Reshaping a minibinder's contact surface on a DUF4806 domain-containing protein

The surface this binder covers belongs to a DUF4806 domain-containing protein from Lasiini, a tribe of ants; the sequence shown may be one domain of it. The surface is mostly helical with a loop at one edge, and it sets acidic side chains beside small greasy patches. The binder is a minibinder of 69 residues. Every structure and every binding effect described here is computed, not measured.

Target sequence: MIIINLCRLNRFLLPHEKIIIRPADLPALPLTTEEELEKFEKYLSKDDNAGATICYMSQIIGPKDNIKEATYKILRKLISNTLAADFTLKGGKNLSKKCFEKLMLYEVVQGAILEKRSETEVPEIDAATSLWLKQALWRRQDDGSLGKRIKK

Starting binder sequence: MLTRKERSQIEFLRRFARRRGLLPEVEAALENPEASPEEIEERGEKKGSSYARFLFRLLRRLLRRIRRR

Here is the predicted structure of the unmutated complex.
């Protein structure tokens, strides 16, 4: 059964493109809790799930997106601001933040961009991801999940 | 001779391959300068997983760019 989502609506807007079907067992996205993240990491530990997810995510990258835009689009699809606020790319010195680069989820981010644009320099993906994660608390306040911070 | 960018991209491919137990296959492809792009992609199909196909597609694209220079 096909679940109604943005990919179905895009079929009506892009009739000449093949639609990559959402993998059947793909968990609901974006991930909002650590429990959901742990389940998704187990899902991605299987090679066919990881490969299908990479291909599925690569289709959201537009032909005119720069690397930062492409990275942000994928991250927004995968992980909520609330959950993202727990991470930095490399992790915190005193364990205050978890390490994002160790996740199989991050392999999907890097892989989706490389699948679409294989010439991409991976450090640019890393830099965009690091910045996006550092800003997660600010974005969380702006999306209404917490009160806005007084200063940015 | 490989540029700094190309070495970096190969190193990321090796990291991906190592995590998934595909490093021997990737190293074999890198060591064979006569392997055609089609042969490289066929190795991904032979492993049968969608991850292997993705990884060898990336490898084929990288090697095609290097050889065209």

Two stretches of the target form the site, one from L44 to C55 and one from K102 to P123. D47, D48, E107, E115, E119 and E121 supply negative charge, while I54, L114 and V122 supply greasy surface. The binder covers them with helix 1 and helix 4. On helix 1, K5 and Q9 meet the loop around E119, F12 and F16 lie near V122 and L114, and R19 and R20 reach E107. On helix 4, S50 and Y51 sit by D47 and G51, F54 covers the target's I54, R57 and R61 pair with E115, and R65 meets S118. Each variant below is compared with the parent sequence, meaning the best design so far, which at first is the starting design.

1. The first variant is F12Y/F16S/R19H/L58A, with three mutations on helix 1 and one on helix 4. It is predicted to impair binding severely. In the parent sequence, F12 rests on V122, F16 touches E107, Q110 and L114, R19 hydrogen-bonds to the backbone of K102 and forms a salt bridge with E107, and L58 covers L114. Y12 moves to Q110, G111 and L114 and hydrogen-bonds to the backbone of E107 and G111, and H19 keeps a hydrogen bond to E107. S16 and A58, however, only graze the target. Their smaller size probably costs contact, though the four mutations are not separated. The parent sequence stays.

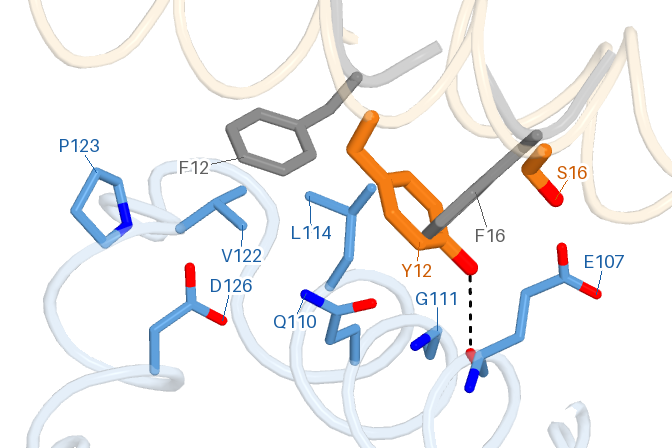
Close-up of F12Y and F16S, with the old side chains in gray, the new ones in orange and target residues including E107, Q110, L114 and V122 in blue. Only one of the repeated predictions is pictured each time, with dashes for its possible hydrogen bonds; the text counts only contacts that most of the models share.

2. The next variant, K5N/R19I, changes two helix 1 positions, one at the E119 loop and one beside E107. Computed binding goes down. K5 hydrogen-bonds to the backbone of E119 and lies against E121, and N5 does both as well. R19 loses its bond to the K102 backbone and its salt bridge with E107, and I19 finds no lasting contact. Nearby, F12 gains Q110 and L114 while F16 lets go of L114. A likely reason is that uncharged isoleucine cannot pair with acidic E107. The parent sequence is unchanged.

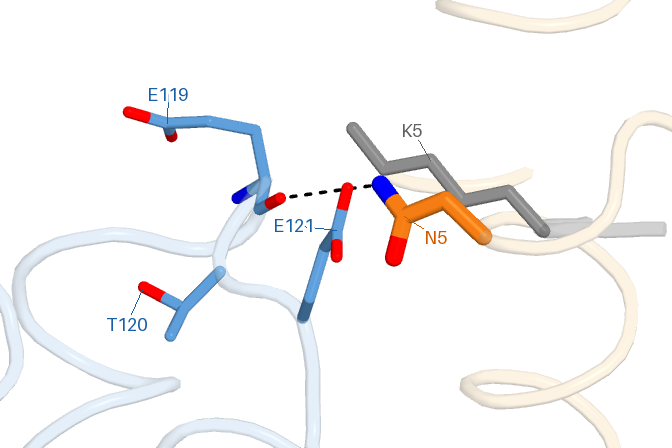
Close-up of K5N beside the target's E119, T120 and E121.

3. S49T/S50L alters the loop just before helix 4 and the start of that helix. The variant is predicted to be neutral. S49 merely grazes D47 and D48, whereas T49 rests on D47. The S50 side chain hydrogen-bonds to the backbone of D48 and A52; L50 gives those bonds up but spreads over D48, G51 and A52, and the binder's own backbone at this position still bonds to D48. Greasy contact may simply offset the lost polar contact. The variant is not carried forward.

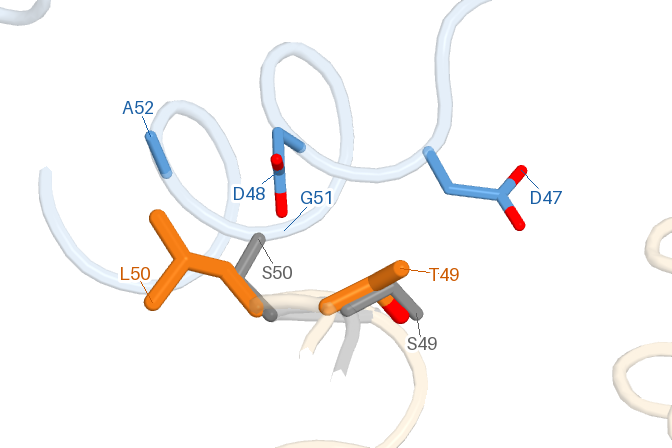
Close-up of S50L and S49T beside the target's D47, D48, G51 and A52.

4. R20Y/L58Y places a tyrosine on each of the two binding helices. Predicted binding is greatly reduced. R20 hydrogen-bonds to the backbone of L44 and S45 and forms salt bridges with D47 and E107, while L58 covers L114. The model cannot place this variant reliably, so the contacts of the two tyrosines remain unknown. Tyrosine has no positive charge to offer D47 and E107, which may explain part of the loss. The parent sequence is kept.

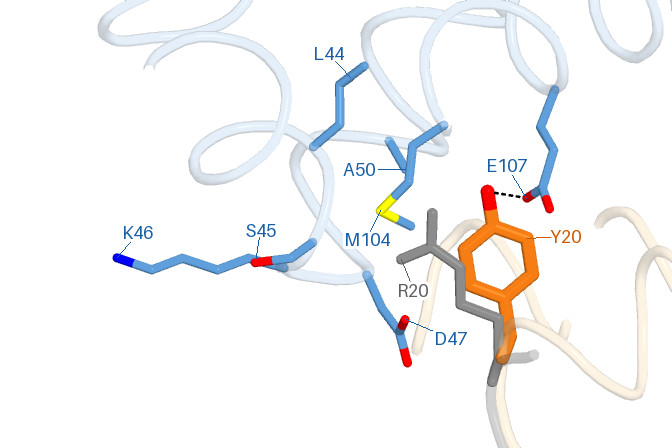
Close-up of R20Y among target residues including L44, S45, D47 and E107.

5. R19K/R20H/S49V/Y51F touches both arginines near E107, the loop before helix 4, and Y51 on that helix. It is predicted to be strongly deleterious. The parent's R19 and R20 hold E107, with R20 also holding D47; S49 brushes D47 and D48; and Y51 lies over D47, G51 and I54 and hydrogen-bonds to E107. No trustworthy placement emerges for the variant, so its new contacts cannot be read. Histidine is shorter than arginine and often uncharged, so it is probably a weaker partner for the acids, but four mutations change together. The parent sequence remains.

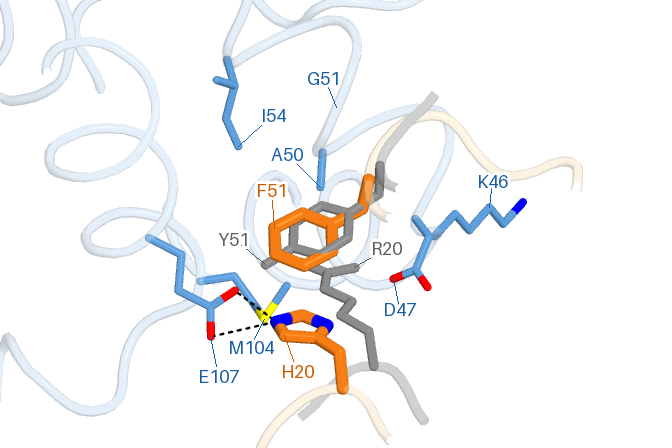
Close-up of Y51F and R20H beside target residues including D47, G51, I54 and E107.

6. K5E/S50G/Y51F/L58M spreads its mutations over one helix 1 position and three on helix 4. Computed binding goes down by a large margin. E5 still leans on E121, now with a matching negative charge. G50 keeps only its backbone hydrogen bond to D48. F51 loses the bond to E107 but stays on D47 and I54 and adds a backbone-to-backbone bond with D47. M58 still covers L114. S8 gains V122 and P123, yet F16 loses L114, R61 its salt bridge with E115, and R65 its bond to the S118 side chain. Repulsion between E5 and E121 is a plausible cost, not an isolated one. The variant is dropped.

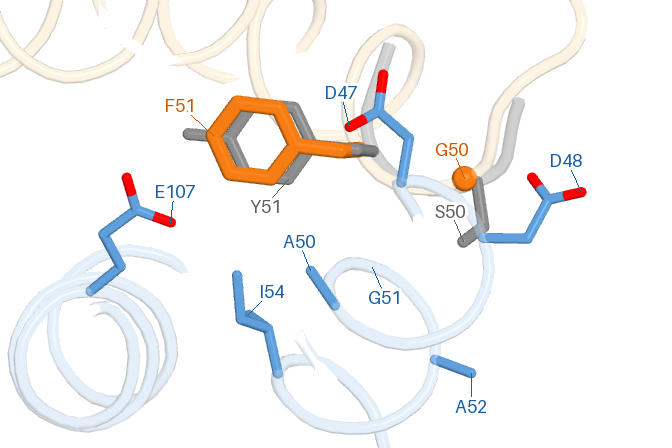
Close-up of Y51F and S50G beside target residues including D47, D48, G51, I54 and E107.

7. F54I/R65K changes the middle and the far end of helix 4. Predicted binding is much reduced. The binder's F54 fills the space beside the target's I54, G111 and E115, while R65 hydrogen-bonds to both the backbone and the side chain of S118 and lies against E119. The variant's position on the target is uncertain, so neither new side chain can be judged by its contacts. Isoleucine is smaller than phenylalanine and has no aromatic ring, so it may fill the space less well. The parent sequence stands.

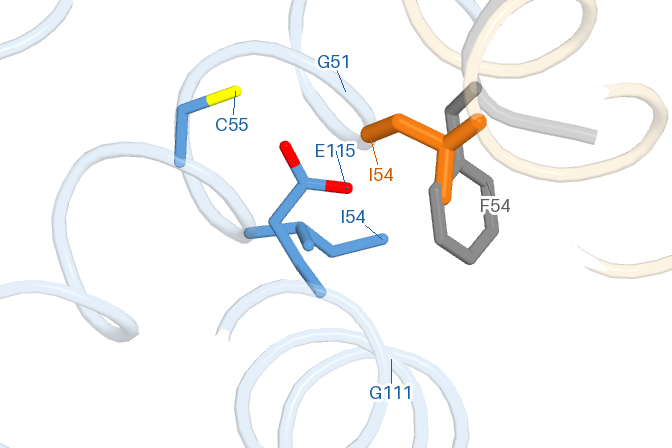
Close-up of F54I beside target residues including I54, G111 and E115.

8. Q9S/S49K shortens a helix 1 side chain at the E119 loop and puts a positive charge just before helix 4. The variant is predicted to impair binding severely. Q9 hydrogen-bonds to the backbone of E119 and T120, but S9 only skims V122. K49 settles against D48, which S49 merely grazes. F12 picks up Q110 and L114 as F16 loses them, and Y51 loses G51. Serine is probably too short to make glutamine's bonds. The parent sequence is retained.

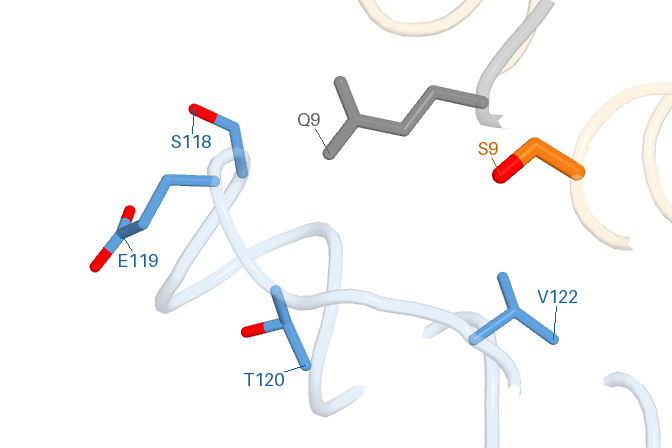
Close-up of Q9S beside the target's S118, E119, T120 and V122.

9. K5A/S50L trims the side chain facing E121 and puts leucine at the start of helix 4. Binding is predicted to improve. A5 loses K5's hydrogen bond to the E119 backbone but still touches E121. L50 trades serine's side-chain hydrogen bonds for contact with D48, G51 and A52, keeping the backbone bond to D48. R4 now rests on E121 and S8 reaches V122, while F12 leaves V122 and F16 leaves Q110 and L114. S50L is neutral alongside S49T, and the contacts do not settle why this pair does better. The variant becomes the parent sequence.

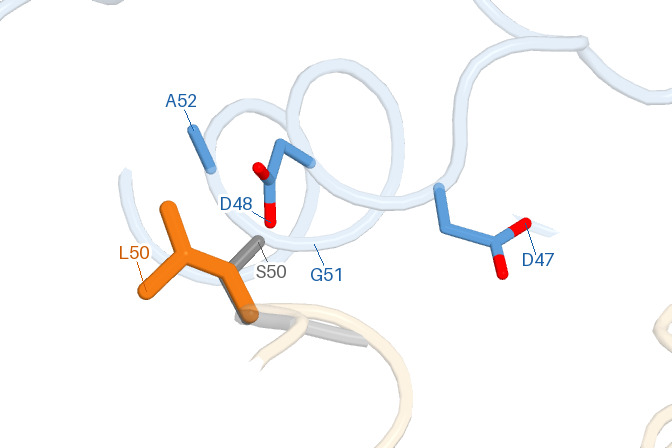
Close-up of S50L beside the target's D47, D48, G51 and A52.

10. L50N/R65F returns a polar side chain to position 50 and puts an aromatic one at 65, both on helix 4. Computed binding goes down. N50 keeps the backbone bond to D48 and adds a side-chain bond to the D48 backbone, but it no longer touches A52. R65 bonds to S118 and lies against S118 and E119; F65 touches S118 alone. Q9 also loses E119 while gaining L114, and R61 gains a bond to the L114 backbone. The phenylalanine side chain cannot replace arginine's hydrogen bonds, a likely part of the loss. The parent sequence is unchanged.

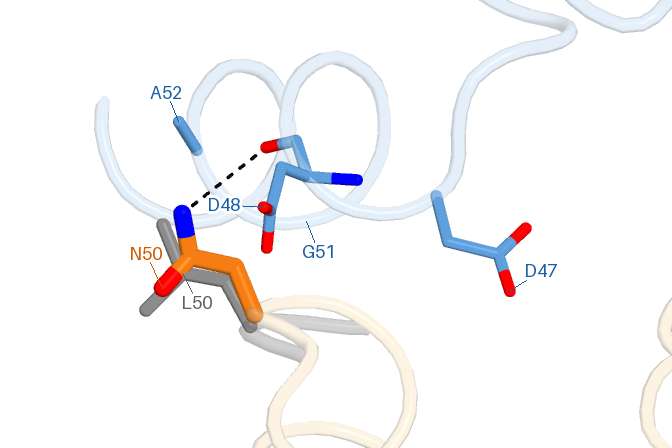
Close-up of L50N beside the target's D47, D48, G51 and A52.

11. A5L/F16K/Y51F/L63R combines two helix 1 mutations with two on helix 4. The variant is predicted to be beneficial. L5 spreads over E119, T120 and E121, where A5 touches only E121. K16 stays on E107, as F16 does, and adds a hydrogen bond to Q110. F51 gives up tyrosine's bond to E107 but still covers D47, I54 and E107 and gains a backbone-to-backbone bond with D47. Position 63 has no lasting contact before or after. Q9 gains L114 but loses E119, and R4 no longer rests on E121. Positive K16 probably suits acidic E107, though the group's gain cannot be divided. This variant is the new parent sequence.

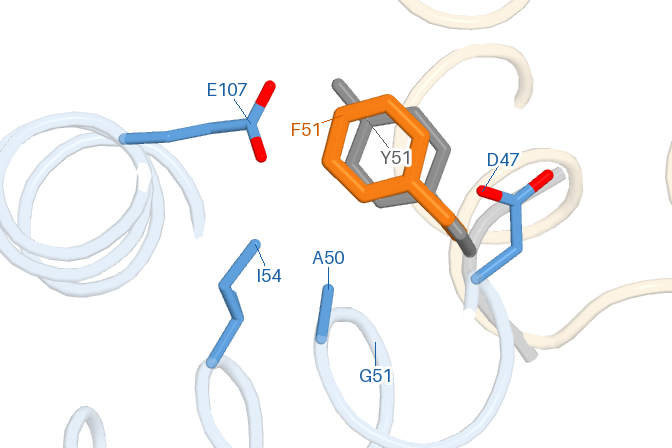
Close-up of Y51F beside the target's D47, A50, G51, I54 and E107.

12. R4N/L5Y/K16R/R20M places all four mutations on helix 1. Predicted binding is sharply reduced. In the parent sequence, R4 forms a salt bridge with E121, L5 covers the loop from E119 to E121, K16 meets E107 and Q110, and R20 holds D47, E107 and the backbone of L44 and S45. The variant has no dependable modelled position, so the replacements' contacts stay unknown. Uncharged methionine cannot form R20's salt bridges, which is a plausible contributor. The parent sequence is kept.

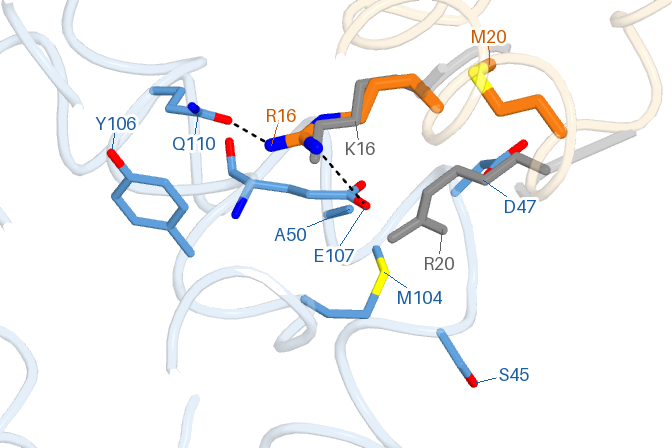
Close-up of R20M and K16R beside target residues including D47, E107 and Q110.

13. Q9Y/R19I/F54L/R57E changes two contact positions on each binding helix. It is predicted to be strongly deleterious. Q9 lies on L114 and hydrogen-bonds to the backbone of S118 and T120; R19 bonds to the K102 backbone, touches M104 and pairs with E107; F54 covers the target's I54 and G111; and R57 forms a salt bridge with E115. The model gives no clear placement for the new side chains. E57 would carry the same charge as E115, so repulsion is one likely cost among several. The variant is set aside.

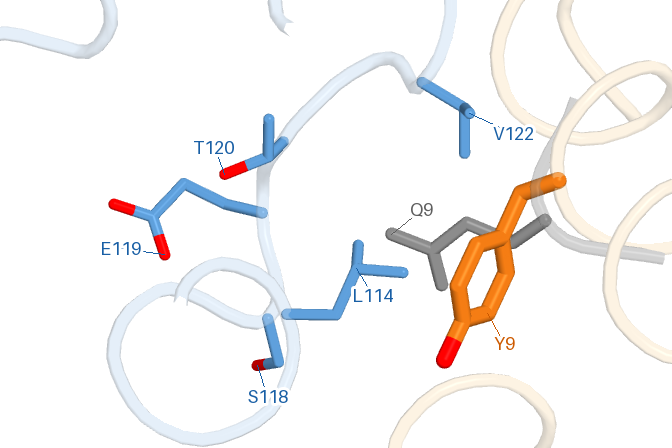
Close-up of Q9Y, laid onto the earlier design's pose, beside target residues including L114, S118 and T120.

14. Q9F/R19F/F54L/R57K revisits the same four positions with different chemistry at three of them. Computed binding again falls by a large margin. The parent's contacts are those just described, from Q9 at L114 to R57 at E115. Once more the variant cannot be positioned with confidence. K57 keeps the positive charge, but F19 has none for E107, which may matter here; the separate effects stay unresolved. The parent sequence remains.

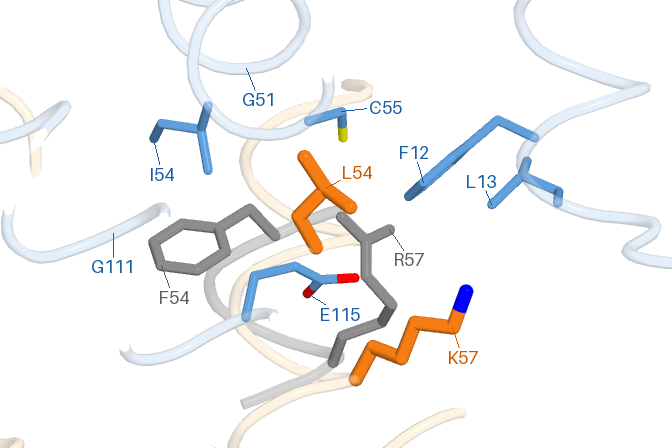
Close-up of F54L and R57K beside target residues including I54, G111 and E115.

15. R4Y/R19K/F51E/F54Y changes two arginines on helix 1 and two phenylalanines on helix 4. The variant is predicted to impair binding severely. R4 pairs with E121, R19 with E107, F51 covers D47, I54 and E107, and F54 sits by the target's I54, G111 and E115. The model does not settle on a position for the replacements. A negative charge at E51, close to D47 and E107, is probably unfavorable. The parent sequence is not replaced.

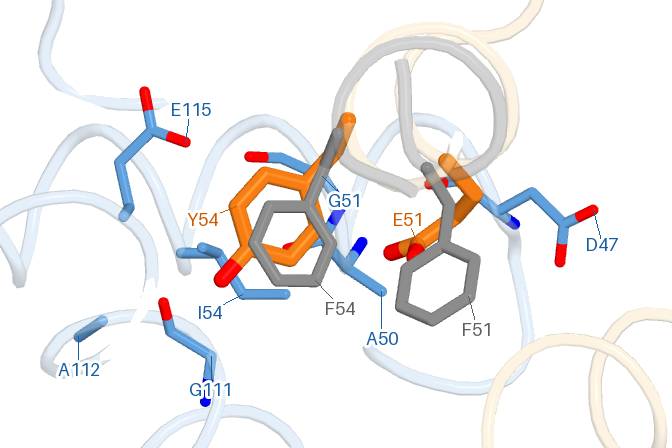
Close-up of F54Y and F51E, laid onto the earlier design's pose, beside target residues including D47, I54, G111 and E115.

16. R43I/R60A removes two arginines, one on helix 3 and one on helix 4. Predicted binding is improved. Neither arginine has a lasting contact with the target, and neither do I43 and A60. The contacts therefore do not explain the gain; an effect within the binder itself is possible but not shown. The variant becomes the parent sequence.

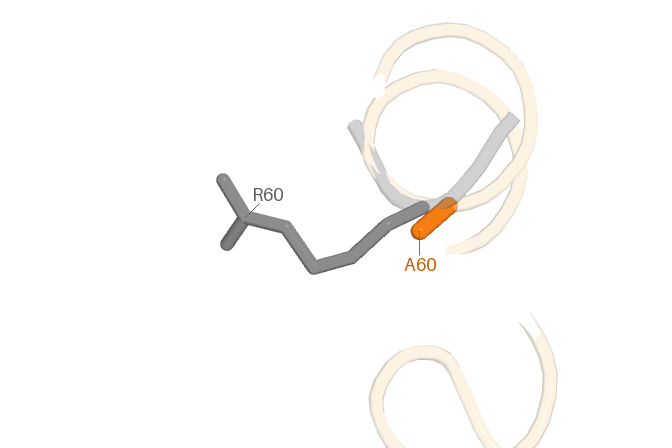
Close-up of R60A, where no target residue is close enough to be drawn.

17. L5R/Q9F changes two helix 1 positions at the E119 loop. Predicted binding is greatly reduced. R5 forms a salt bridge with E121 but loses L5's contact with E119 and T120, and R4 loses its own salt bridge with E121. F9 rests on L114 and V122 without Q9's hydrogen bonds to the backbone of S118 and T120. S8 also leaves V122, despite new contacts from R19, R20 and R61. The phenylalanine side chain cannot make Q9's hydrogen bonds, a likely share of the cost. The parent sequence is kept.

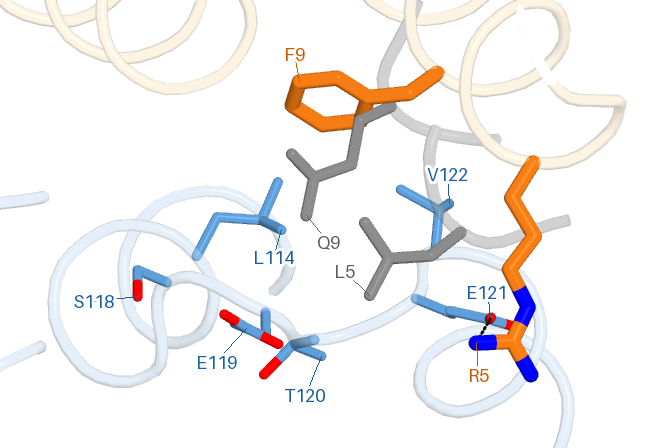
Close-up of Q9F and L5R beside target residues including L114, S118, T120 and E121.

The overall best design is therefore the R43I/R60A variant, which also carries K5L, F16K, S50L, Y51F and L63R relative to the start. Its predicted improvement over the starting design is large.

Final binder sequence: MLTRLERSQIEFLRRKARRRGLLPEVEAALENPEASPEEIEEIGEKKGSLFARFLFRLLARLRRRIRRR

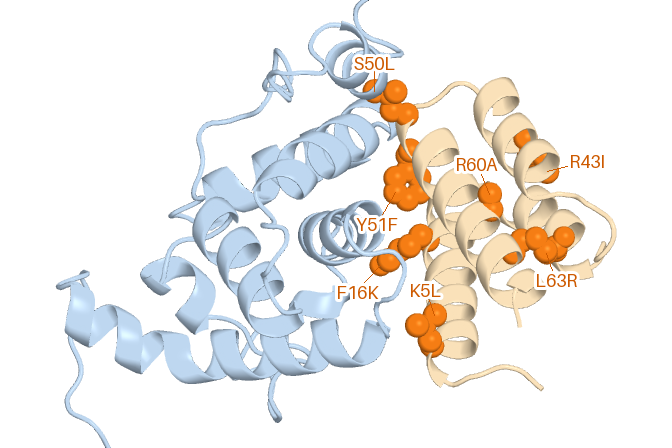
The whole final complex, with the target in pale blue, the binder in pale orange and the side chains that differ from the start as orange spheres.

What this target wants, as far as the predictions show, is positive charge around its acids and well-fitted greasy contact between them. The predictions favor arginine at 19 and 20, facing E107 and D47. Every replacement tried there loses, even lysine at 19, though always alongside other mutations. Arginine also looks best at 4, 57 and 65, with the same caveat. At 16, lysine belongs to a gain, while serine and arginine appear only in losing groups.

Among the greasy positions, 54 favors phenylalanine over isoleucine, leucine or tyrosine, and 58 favors leucine over alanine, methionine or tyrosine. Phenylalanine is kept at 12, where only tyrosine is tried. Leucine at 5 covers the E119 loop and leucine at 50 covers G51 and A52; both belong to improved variants, but neither is proven alone. Phenylalanine at 51 is less certain, appearing in one gain and two losses. Glutamine at 9 seems valuable for its hydrogen bonds to the loop backbone, which serine and phenylalanine do not reproduce.

The main thing to avoid is negative charge facing this acidic surface: glutamate at 5, 51 or 57 appears only in strongly losing variants. Adding positive charge is not a cure-all either, since arginine at 5 gains a salt bridge in a variant that still loses. Finally, positions away from the interface deserve attention, because the paired changes at 43 and 60 are predicted to help without touching the target.